# A two-helix minibinder against a Spirosoma LytR/AlgR regulator

The starting design is a 66-residue minibinder that lays two helices against a LytR/AlgR family response regulator transcription factor from Spirosoma.

Target sequence: MNAPLPPLSKLIKIPGIASPVQSETISHFEGFGNYSRLFFLGKSAPVVVSQTLKLFELQLPNFLRVSKSHLVNPQHIISLDNLKGRSNQLTLSNEVFVPVSRRRIDGIRTQLSVQGVH

Starting binder: DRRYLAGLRRLIRLYERLLPRLNAQLQALRASGSGDAATIELIEEAMRDVAAQIRSLERQVRRRAQ

Modelled complex:
């Protein structure tokens, strides 16, 4: 039983969206003030919702808070790359690049290693 | 990079498993009669988006493998 398990899928109710959403269809959230931008897989335009990243993080414990401004679904992470100058960047399946804060990088690297992302 | 290719292939497998779950949700809503048209359209759109993402990842795999 030592192989990492994939994250469990979850139906989540999003403010302003009538039906529950499968968590696998969510790529990431981008926070700004008291709002979040919700990005769905395959869509370029976000949905703006009146809920903070902190509240989404509580509802989606499998998602990774990689910085003050980003909460990411690890199921959509292709890789974690070390950029010049020791910055670290996630590449998501839609070719979006998300910076990982220096304070959080070690915890994120550990979590991704468990999930088989290197 | 072999790690990047492995990541792409892992995601393709995950997305291929997601499609039947979305379809099951869609069929349950249609069968129950409780799903409204907007809800059904949202799920149908999500299925199209996932399918398109699979194709995009497959193209990336082909380019990097060749």
């Amino acid at each position: 039983m030592n192989a990492p398990l994939p994250p469990l899928s979850k139906l989540i109710k999003i403010p302003g969206i009538a039906s529950p959403v499968q968590s696998e269809t969510i790529s990431h959230f981008e926070g700004f003030g008291n709002y979040s931008r919700l990005f769905f897989l395959g869509k370029s335009a976000p949905v703006v919702v009146s809920q903070t990243l902190k509240l989404f993080e509580l509802q989606l414990p499998n998602f990774l808070r990689v910085s003050k401004s980003h909460l990411v679904n690890p199921q959509h992470i292709i890789s974690l790359d070390n950029l010049k100058g020791r910055s670290n960047q996630l590449t998501l399946s839609n070719e979006v690049f998300v910076p990982v804060s220096r304070r959080r990088i070690d915890g994120i690297r550990t979590q991704l290693s468990v999930q088989g992302v290197h | 990079d072999r790690r990047y290719l492995a990541g792409l292939r892992r995601l393709i497998r995950l997305y291929e498993r997601l499609l039947p779950r979305l379809n099951a949700q869609l069929q349950a809503l249609r069968a129950s009669g409780s799903g409204d048209a907007a809800t059904i359209e949202l799920i149908e759109e999500a299925m199209r988006d996932v399918a398109a993402q699979i194709r995009s990842l497959e193209r990336q795999v082909r380019r990097r493998a060749q």

On helix 1, binder Y4, L8 and L11 gather around target I78, and R10 hydrogen bonds to the backbone of target I77. Binder Y15 hydrogen bonds to target H76 and S93, while L18 rests on target E24. On helix 2, binder E45 and D49 form salt bridges with target K43, and Q53 lies against target L41.

The structures here are computed, and every effect on binding is a model's judgment of the interface, not a measurement. All changes are in the binder. Each mutant is made from and compared with the template, meaning the best design so far, and its changes carry forward only if it comes out ahead.

## The middle of helix 1

The predicted outcome of L14A for engagement of the target is essentially no change. The leucine only grazes target Q75, and alanine makes no lasting contact, so there seems to be little to lose here. The starting design remains the template.

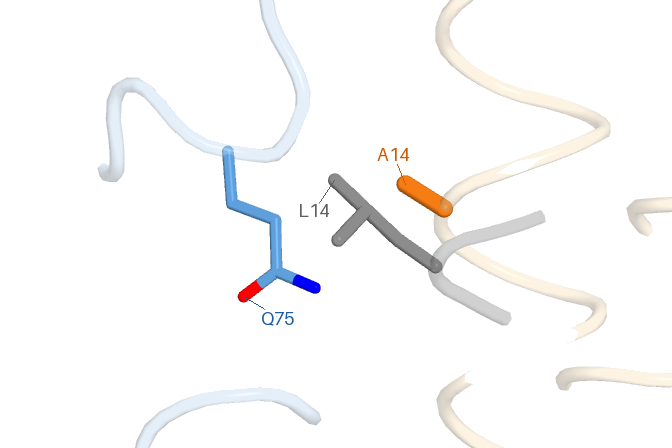
L14A beside target Q75, with the old side chain in gray, the new one in orange and target residues in blue. Each close-up shows one of several predicted models, with close polar atoms joined by dashes; the text counts only contacts that most of the models share.

Introducing R10L is expected to lower binding. Arginine donates a hydrogen bond to the backbone of target I77, which a leucine side chain cannot do. However, the model cannot place this mutant reliably, so there are no new contacts to compare, and that bond's role in the drop is uncertain.

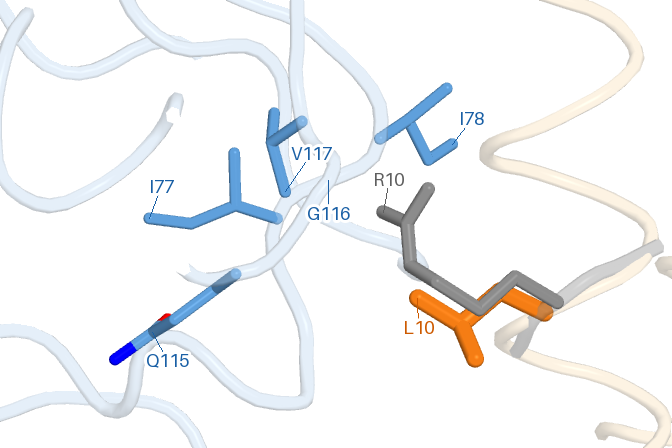
R10L laid onto the template's pose, near target I77, I78 and V117.

The L18M mutant looks like an improvement in the model. Both side chains rest against target E24, so the contacts alone don't explain the gain. Methionine is unbranched and more flexible, and may simply settle onto this surface more easily. This mutant becomes the template.

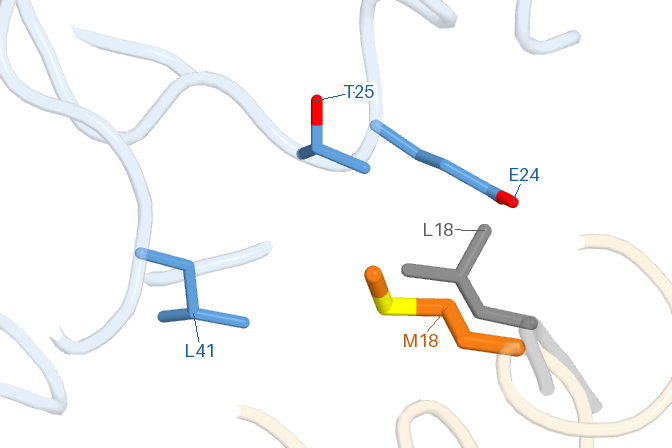
L18M with target E24, T25 and L41.

## The loop and helix 2

The computed outcome of D36M is a large loss. Binder D36 sits in the loop between the helices with no consistent target contact in this template, and the mutant has no dependable docked position. Aspartate often stabilizes turns and helix starts, so the damage could be to the binder's own shape, but that is a guess.

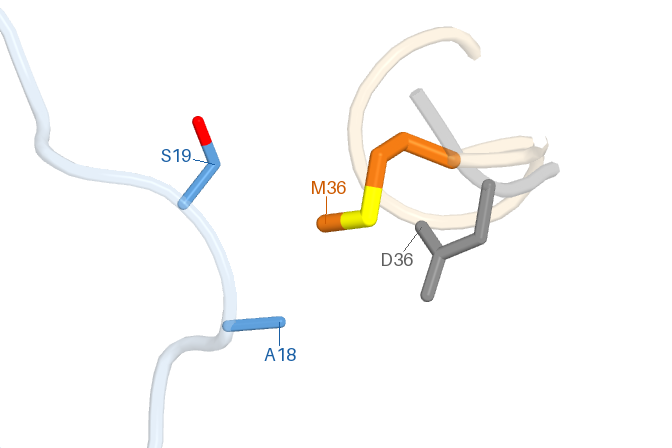
D36M overlaid on the template's pose, near target A18 and S19.

Introducing Q53L should raise predicted binding substantially. The glutamine on helix 2 leans on target L41 and hydrogen bonds to the backbone of target S93. Leucine gives up that bond and fits against both residues. My reading is that a well-shaped nonpolar side chain beside L41 is worth more than a polar one that must shed water to make its bond. Q53L joins the template.

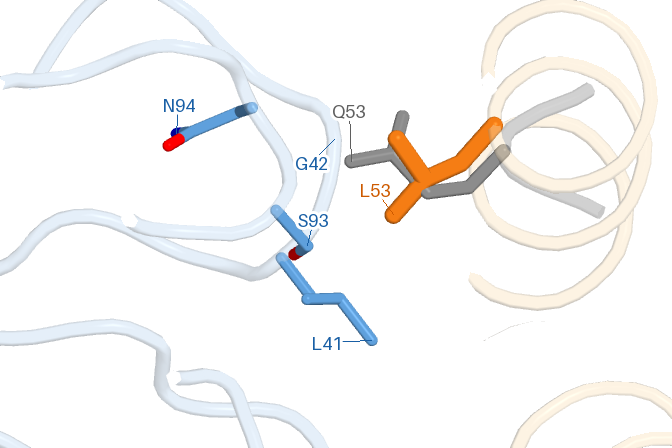
Q53L among target L41, G42, S93 and N94.

Honestly, the D49N mutant looks like another modelled improvement. Aspartate forms a salt bridge with target K43, whereas asparagine, nearly the same size but neutral, sits against target G42. Exposed salt bridges often contribute little, and a neutral group may be easier to tuck against this stretch of backbone. D49N carries forward.

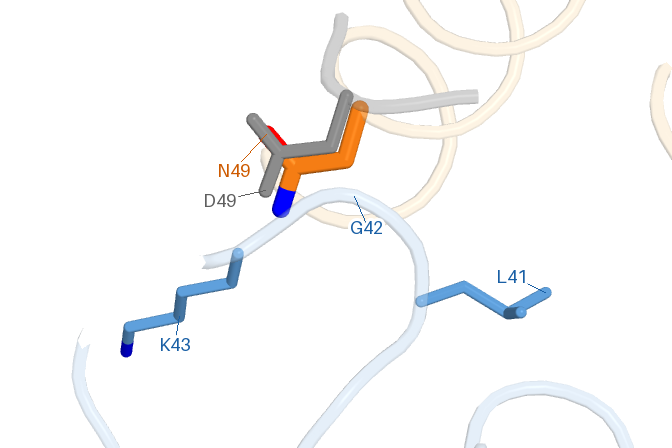
D49N next to target L41, G42 and K43.

The predicted outcome of L14N and A46L together is an improvement. At binder position 14, firm contact with target Q75 in this template dwindles to a graze. At 46, alanine hardly reaches target T25, while leucine covers both T25 and F40.

Nearby, binder L42 also gains target F40. On helix 1, R10 picks up target V117, L11 trades target I78 for I77, and Y15 loses target L41. Extra nonpolar contact around F40 is a plausible explanation, but neither change is tested alone, so the credit belongs to the pair. Both enter the template.

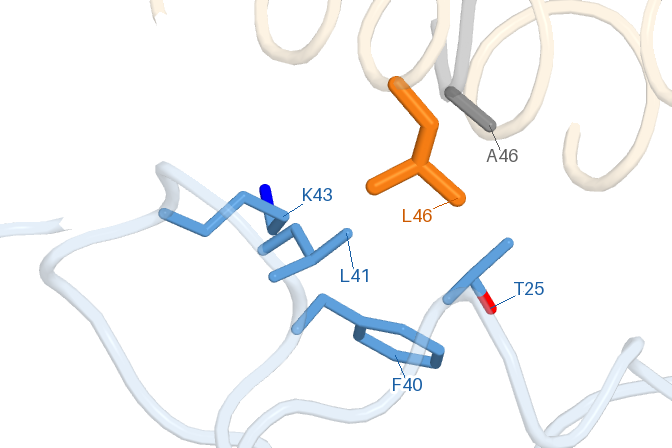
A46L with target T25, F40, L41 and K43.

## Along helix 1 and the start of helix 2

Introducing M18Y is predicted to lower binding sharply. Methionine in this template touches both target E24 and L41. Tyrosine keeps E24, reaches target H76 and hydrogen bonds to target Q75, but it leaves L41, and binder L11 loses target I77. The rigid ring probably fits poorly where the flexible chain sat, and a new hydrogen bond doesn't make up for it.

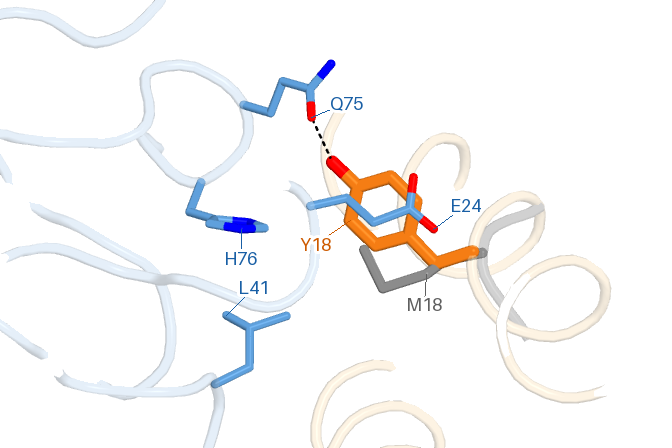
M18Y among target E24, L41, Q75 and H76.

The A24E mutant looks like a wash in the prediction. Neither alanine nor glutamate at this helix 1 position engages the target, so the added charge presumably stays in solvent. Binder L22 gains contact with target T25 without any clear benefit, and the template stands.

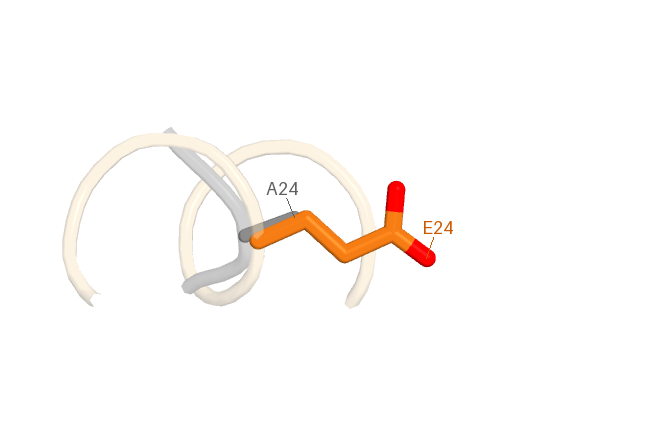
A24E, with no target residue close enough to be drawn.

The modelled outcome of T39S is no real change. Threonine, early in helix 2, rests against target S19. Serine instead hydrogen bonds to that residue's side chain and backbone, while binder L11 regains target I78. Hydrogen bonds at an exposed edge compete with water, which may be why the exchange comes out even.

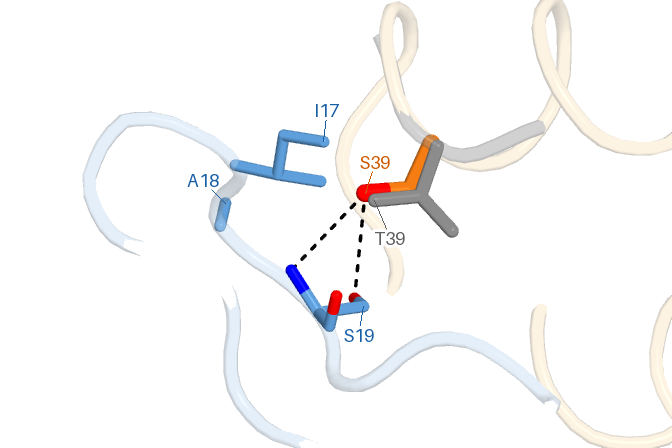
T39S beside target I17, A18 and S19.

Introducing N14M should leave predicted binding intact. Methionine lies more fully against target Q75 than asparagine does. Meanwhile binder L11 gains target I78 but loses I77 and S93, and R10 loses target V117. Together with the earlier alanine result, this suggests that position 14 is tolerant and that covering Q75 earns little.

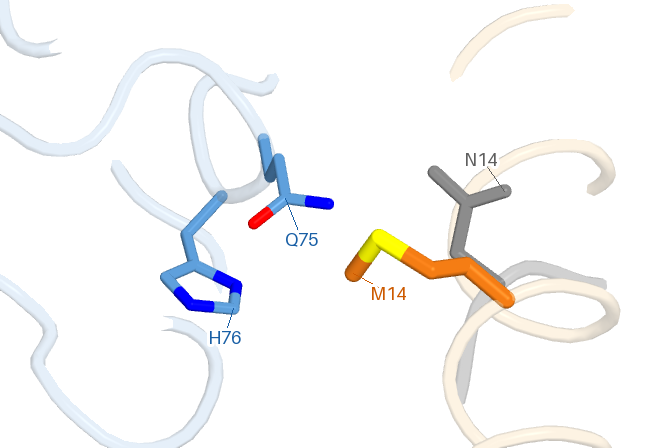
N14M near target Q75 and H76.

## Around target L41, F40 and I77

Honestly, the L53V mutant looks like a step backward in the model. Leucine here touches target L41, S93 and N94, while the shorter valine only brushes G42 and S93. Binder N49 also loses the hydrogen bond it makes in the template to the backbone of target L41, and E45 loses its close fit against target K43. Helix 1 gains contact with target I78 and L41, but not enough to compensate. Position 53 seems to need reach as well as nonpolar character.

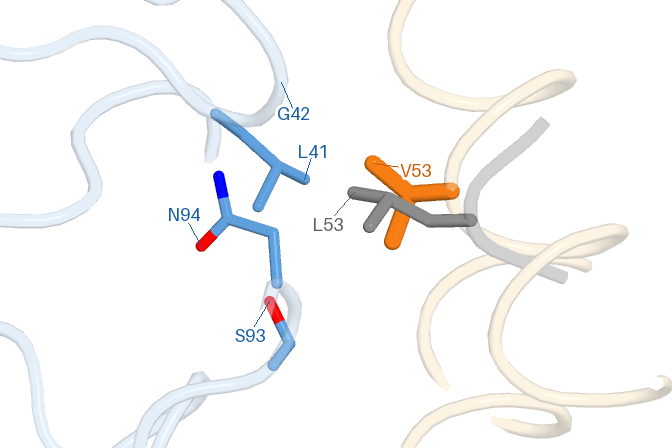
L53V with target L41, G42, S93 and N94.

The computed outcome of R10E is no appreciable change. Glutamate abandons both the hydrogen bond to target I77 and the contact with V117, and binder L11 loses target H76 and I77. The arginine's bond is therefore apparently dispensable, at least in this template. The earlier leucine may have suffered from being nonpolar at an exposed site, or from being made in a different template. The contacts don't settle which.

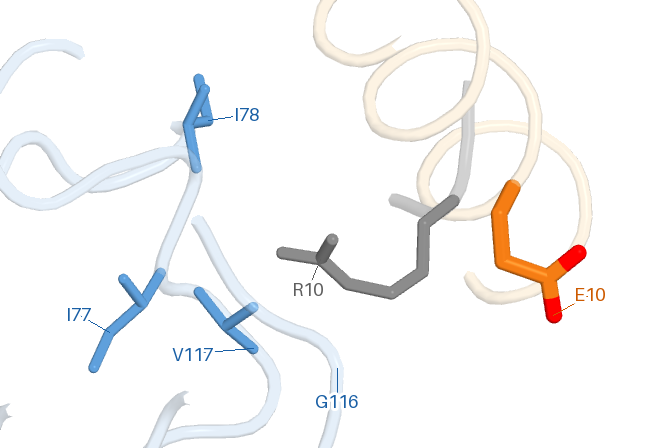
R10E near target I77, I78, G116 and V117.

Introducing L46Y is expected to weaken binding severely. Leucine spans target T25 and F40, but tyrosine keeps only T25. Binder L42 loses F40 too, M18 loses target L41, and Y4 loses target S79, although R10 and L11 make new contacts with target I78. The ring is probably too bulky for this spot and shifts its neighbors off the nonpolar patch.

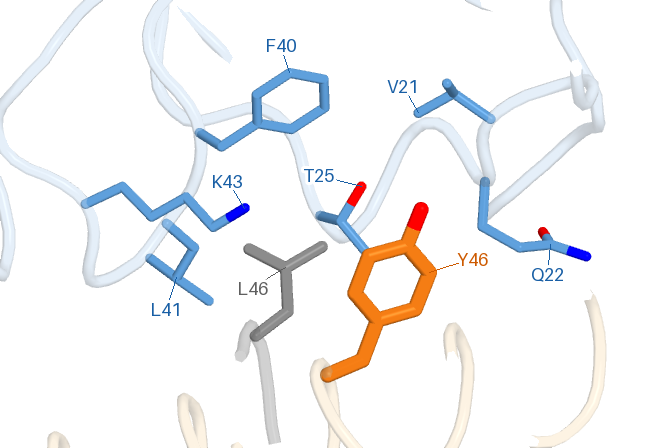
L46Y with target Q22, T25, F40 and L41.

The mutant combining M18K and L53I looks like a big step backward computationally. Both original side chains touch target L41, and with both replaced the model finds no convincing way to dock the binder. Lysine would bring a charge near that leucine, and isoleucine branches close to the backbone, as valine does. Either or both could be responsible.

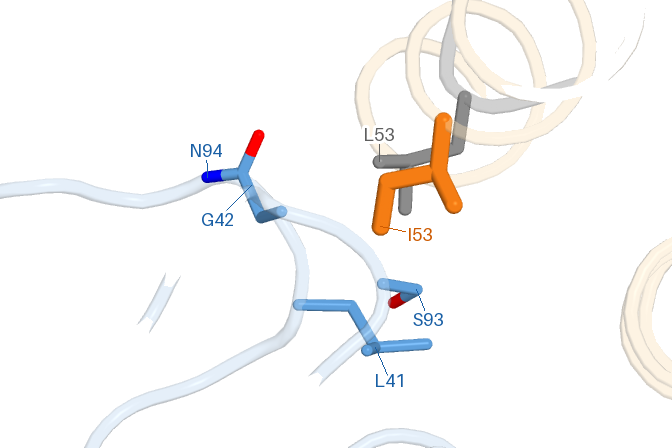
L53I superimposed on the template's pose, with target L41, G42, S93 and N94.

## The rim of the interface

The predicted outcome of N49L is about even. Asparagine touches target G42 and hydrogen bonds to the backbone of L41. Leucine gives up the bond and lies against target G42 and K43, while binder Y15 regains target L41 and R10 loses target V117. Since both neutral residues do similarly well, the earlier gain over aspartate may owe more to removing the charge than to any particular hydrogen bond.

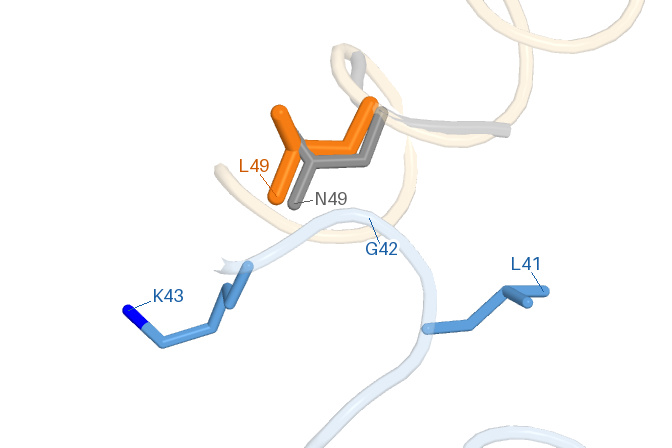
N49L beside target L41, G42 and K43.

Introducing R3Y should leave modelled binding where it is. Both side chains, at the start of helix 1, rest against H118, the last residue of the target chain, and binder L11 regains target I78. Chain ends tend to be mobile, which could explain why an aromatic partner adds nothing obvious.

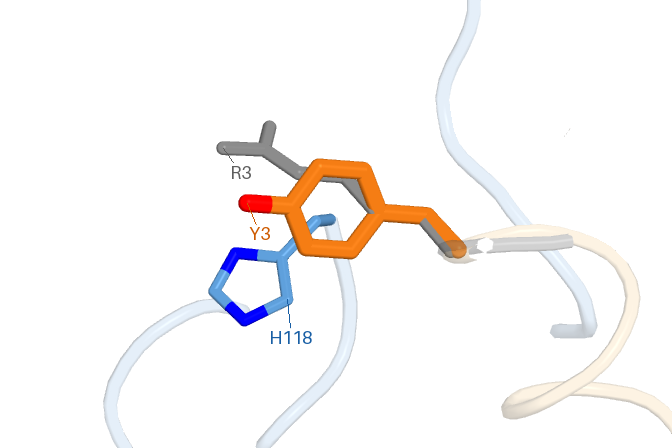
R3Y next to target H118.

The Q25S mutant looks like a wash in the model. In this template the binder's glutamine only skims target L11, P20 and Q22, and serine has no persistent contact at all. Such light contact appears expendable, and the template is unchanged.

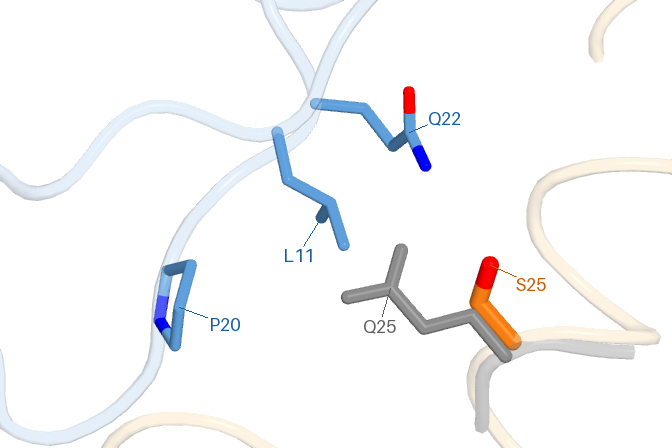
Q25S near target L11, P20 and Q22.

## What this target wants from a binder

The best design carries L14N, L18M, A46L, D49N and Q53L. It is predicted to bind far better than the starting design, and its interface is modelled with confidence.

Final binder: DRRYLAGLRRLIRNYERMLPRLNAQLQALRASGSGDAATIELIEELMRNVAALIRSLERQVRRRAQ

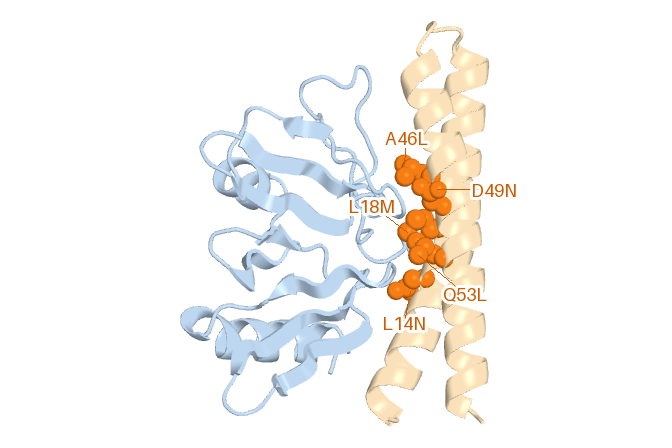
The final complex, with the target in pale blue, the binder in pale orange and the side chains that differ from the start as orange spheres.

Above all, the predictions favor medium-sized nonpolar side chains around target F40 and L41. That means leucine at binder position 53, reaching target L41, S93 and N94, flexible methionine at 18, against target E24 and L41, and leucine at 46, covering target T25 and F40 with help from binder L42. The evidence for L46 over alanine comes only from a paired change. At binder 49, beside target G42, they favor a neutral residue, even at the cost of a salt bridge.

The rest of the modelled interface includes binder Y4 and L8 on target I78, L11 and Y15 on target H76 and S93, and salt bridges from binder R21 to target E24 and from E45 to target K43. None of these binder residues is varied, so their individual importance is unknown. Binder positions 3, 14, 24, 25 and 39 tolerate the changes tried, and position 10 does about equally well with arginine or glutamate.

The predictions argue against tyrosine at binder 18 or 46, the shorter valine at 53, M18K combined with L53I, and leucine at 10. They also favor keeping the loop's D36, which hydrogen bonds to target S19 in the final model. Across these mutants, a snug fit on the nonpolar patch appears to matter more than an extra hydrogen bond.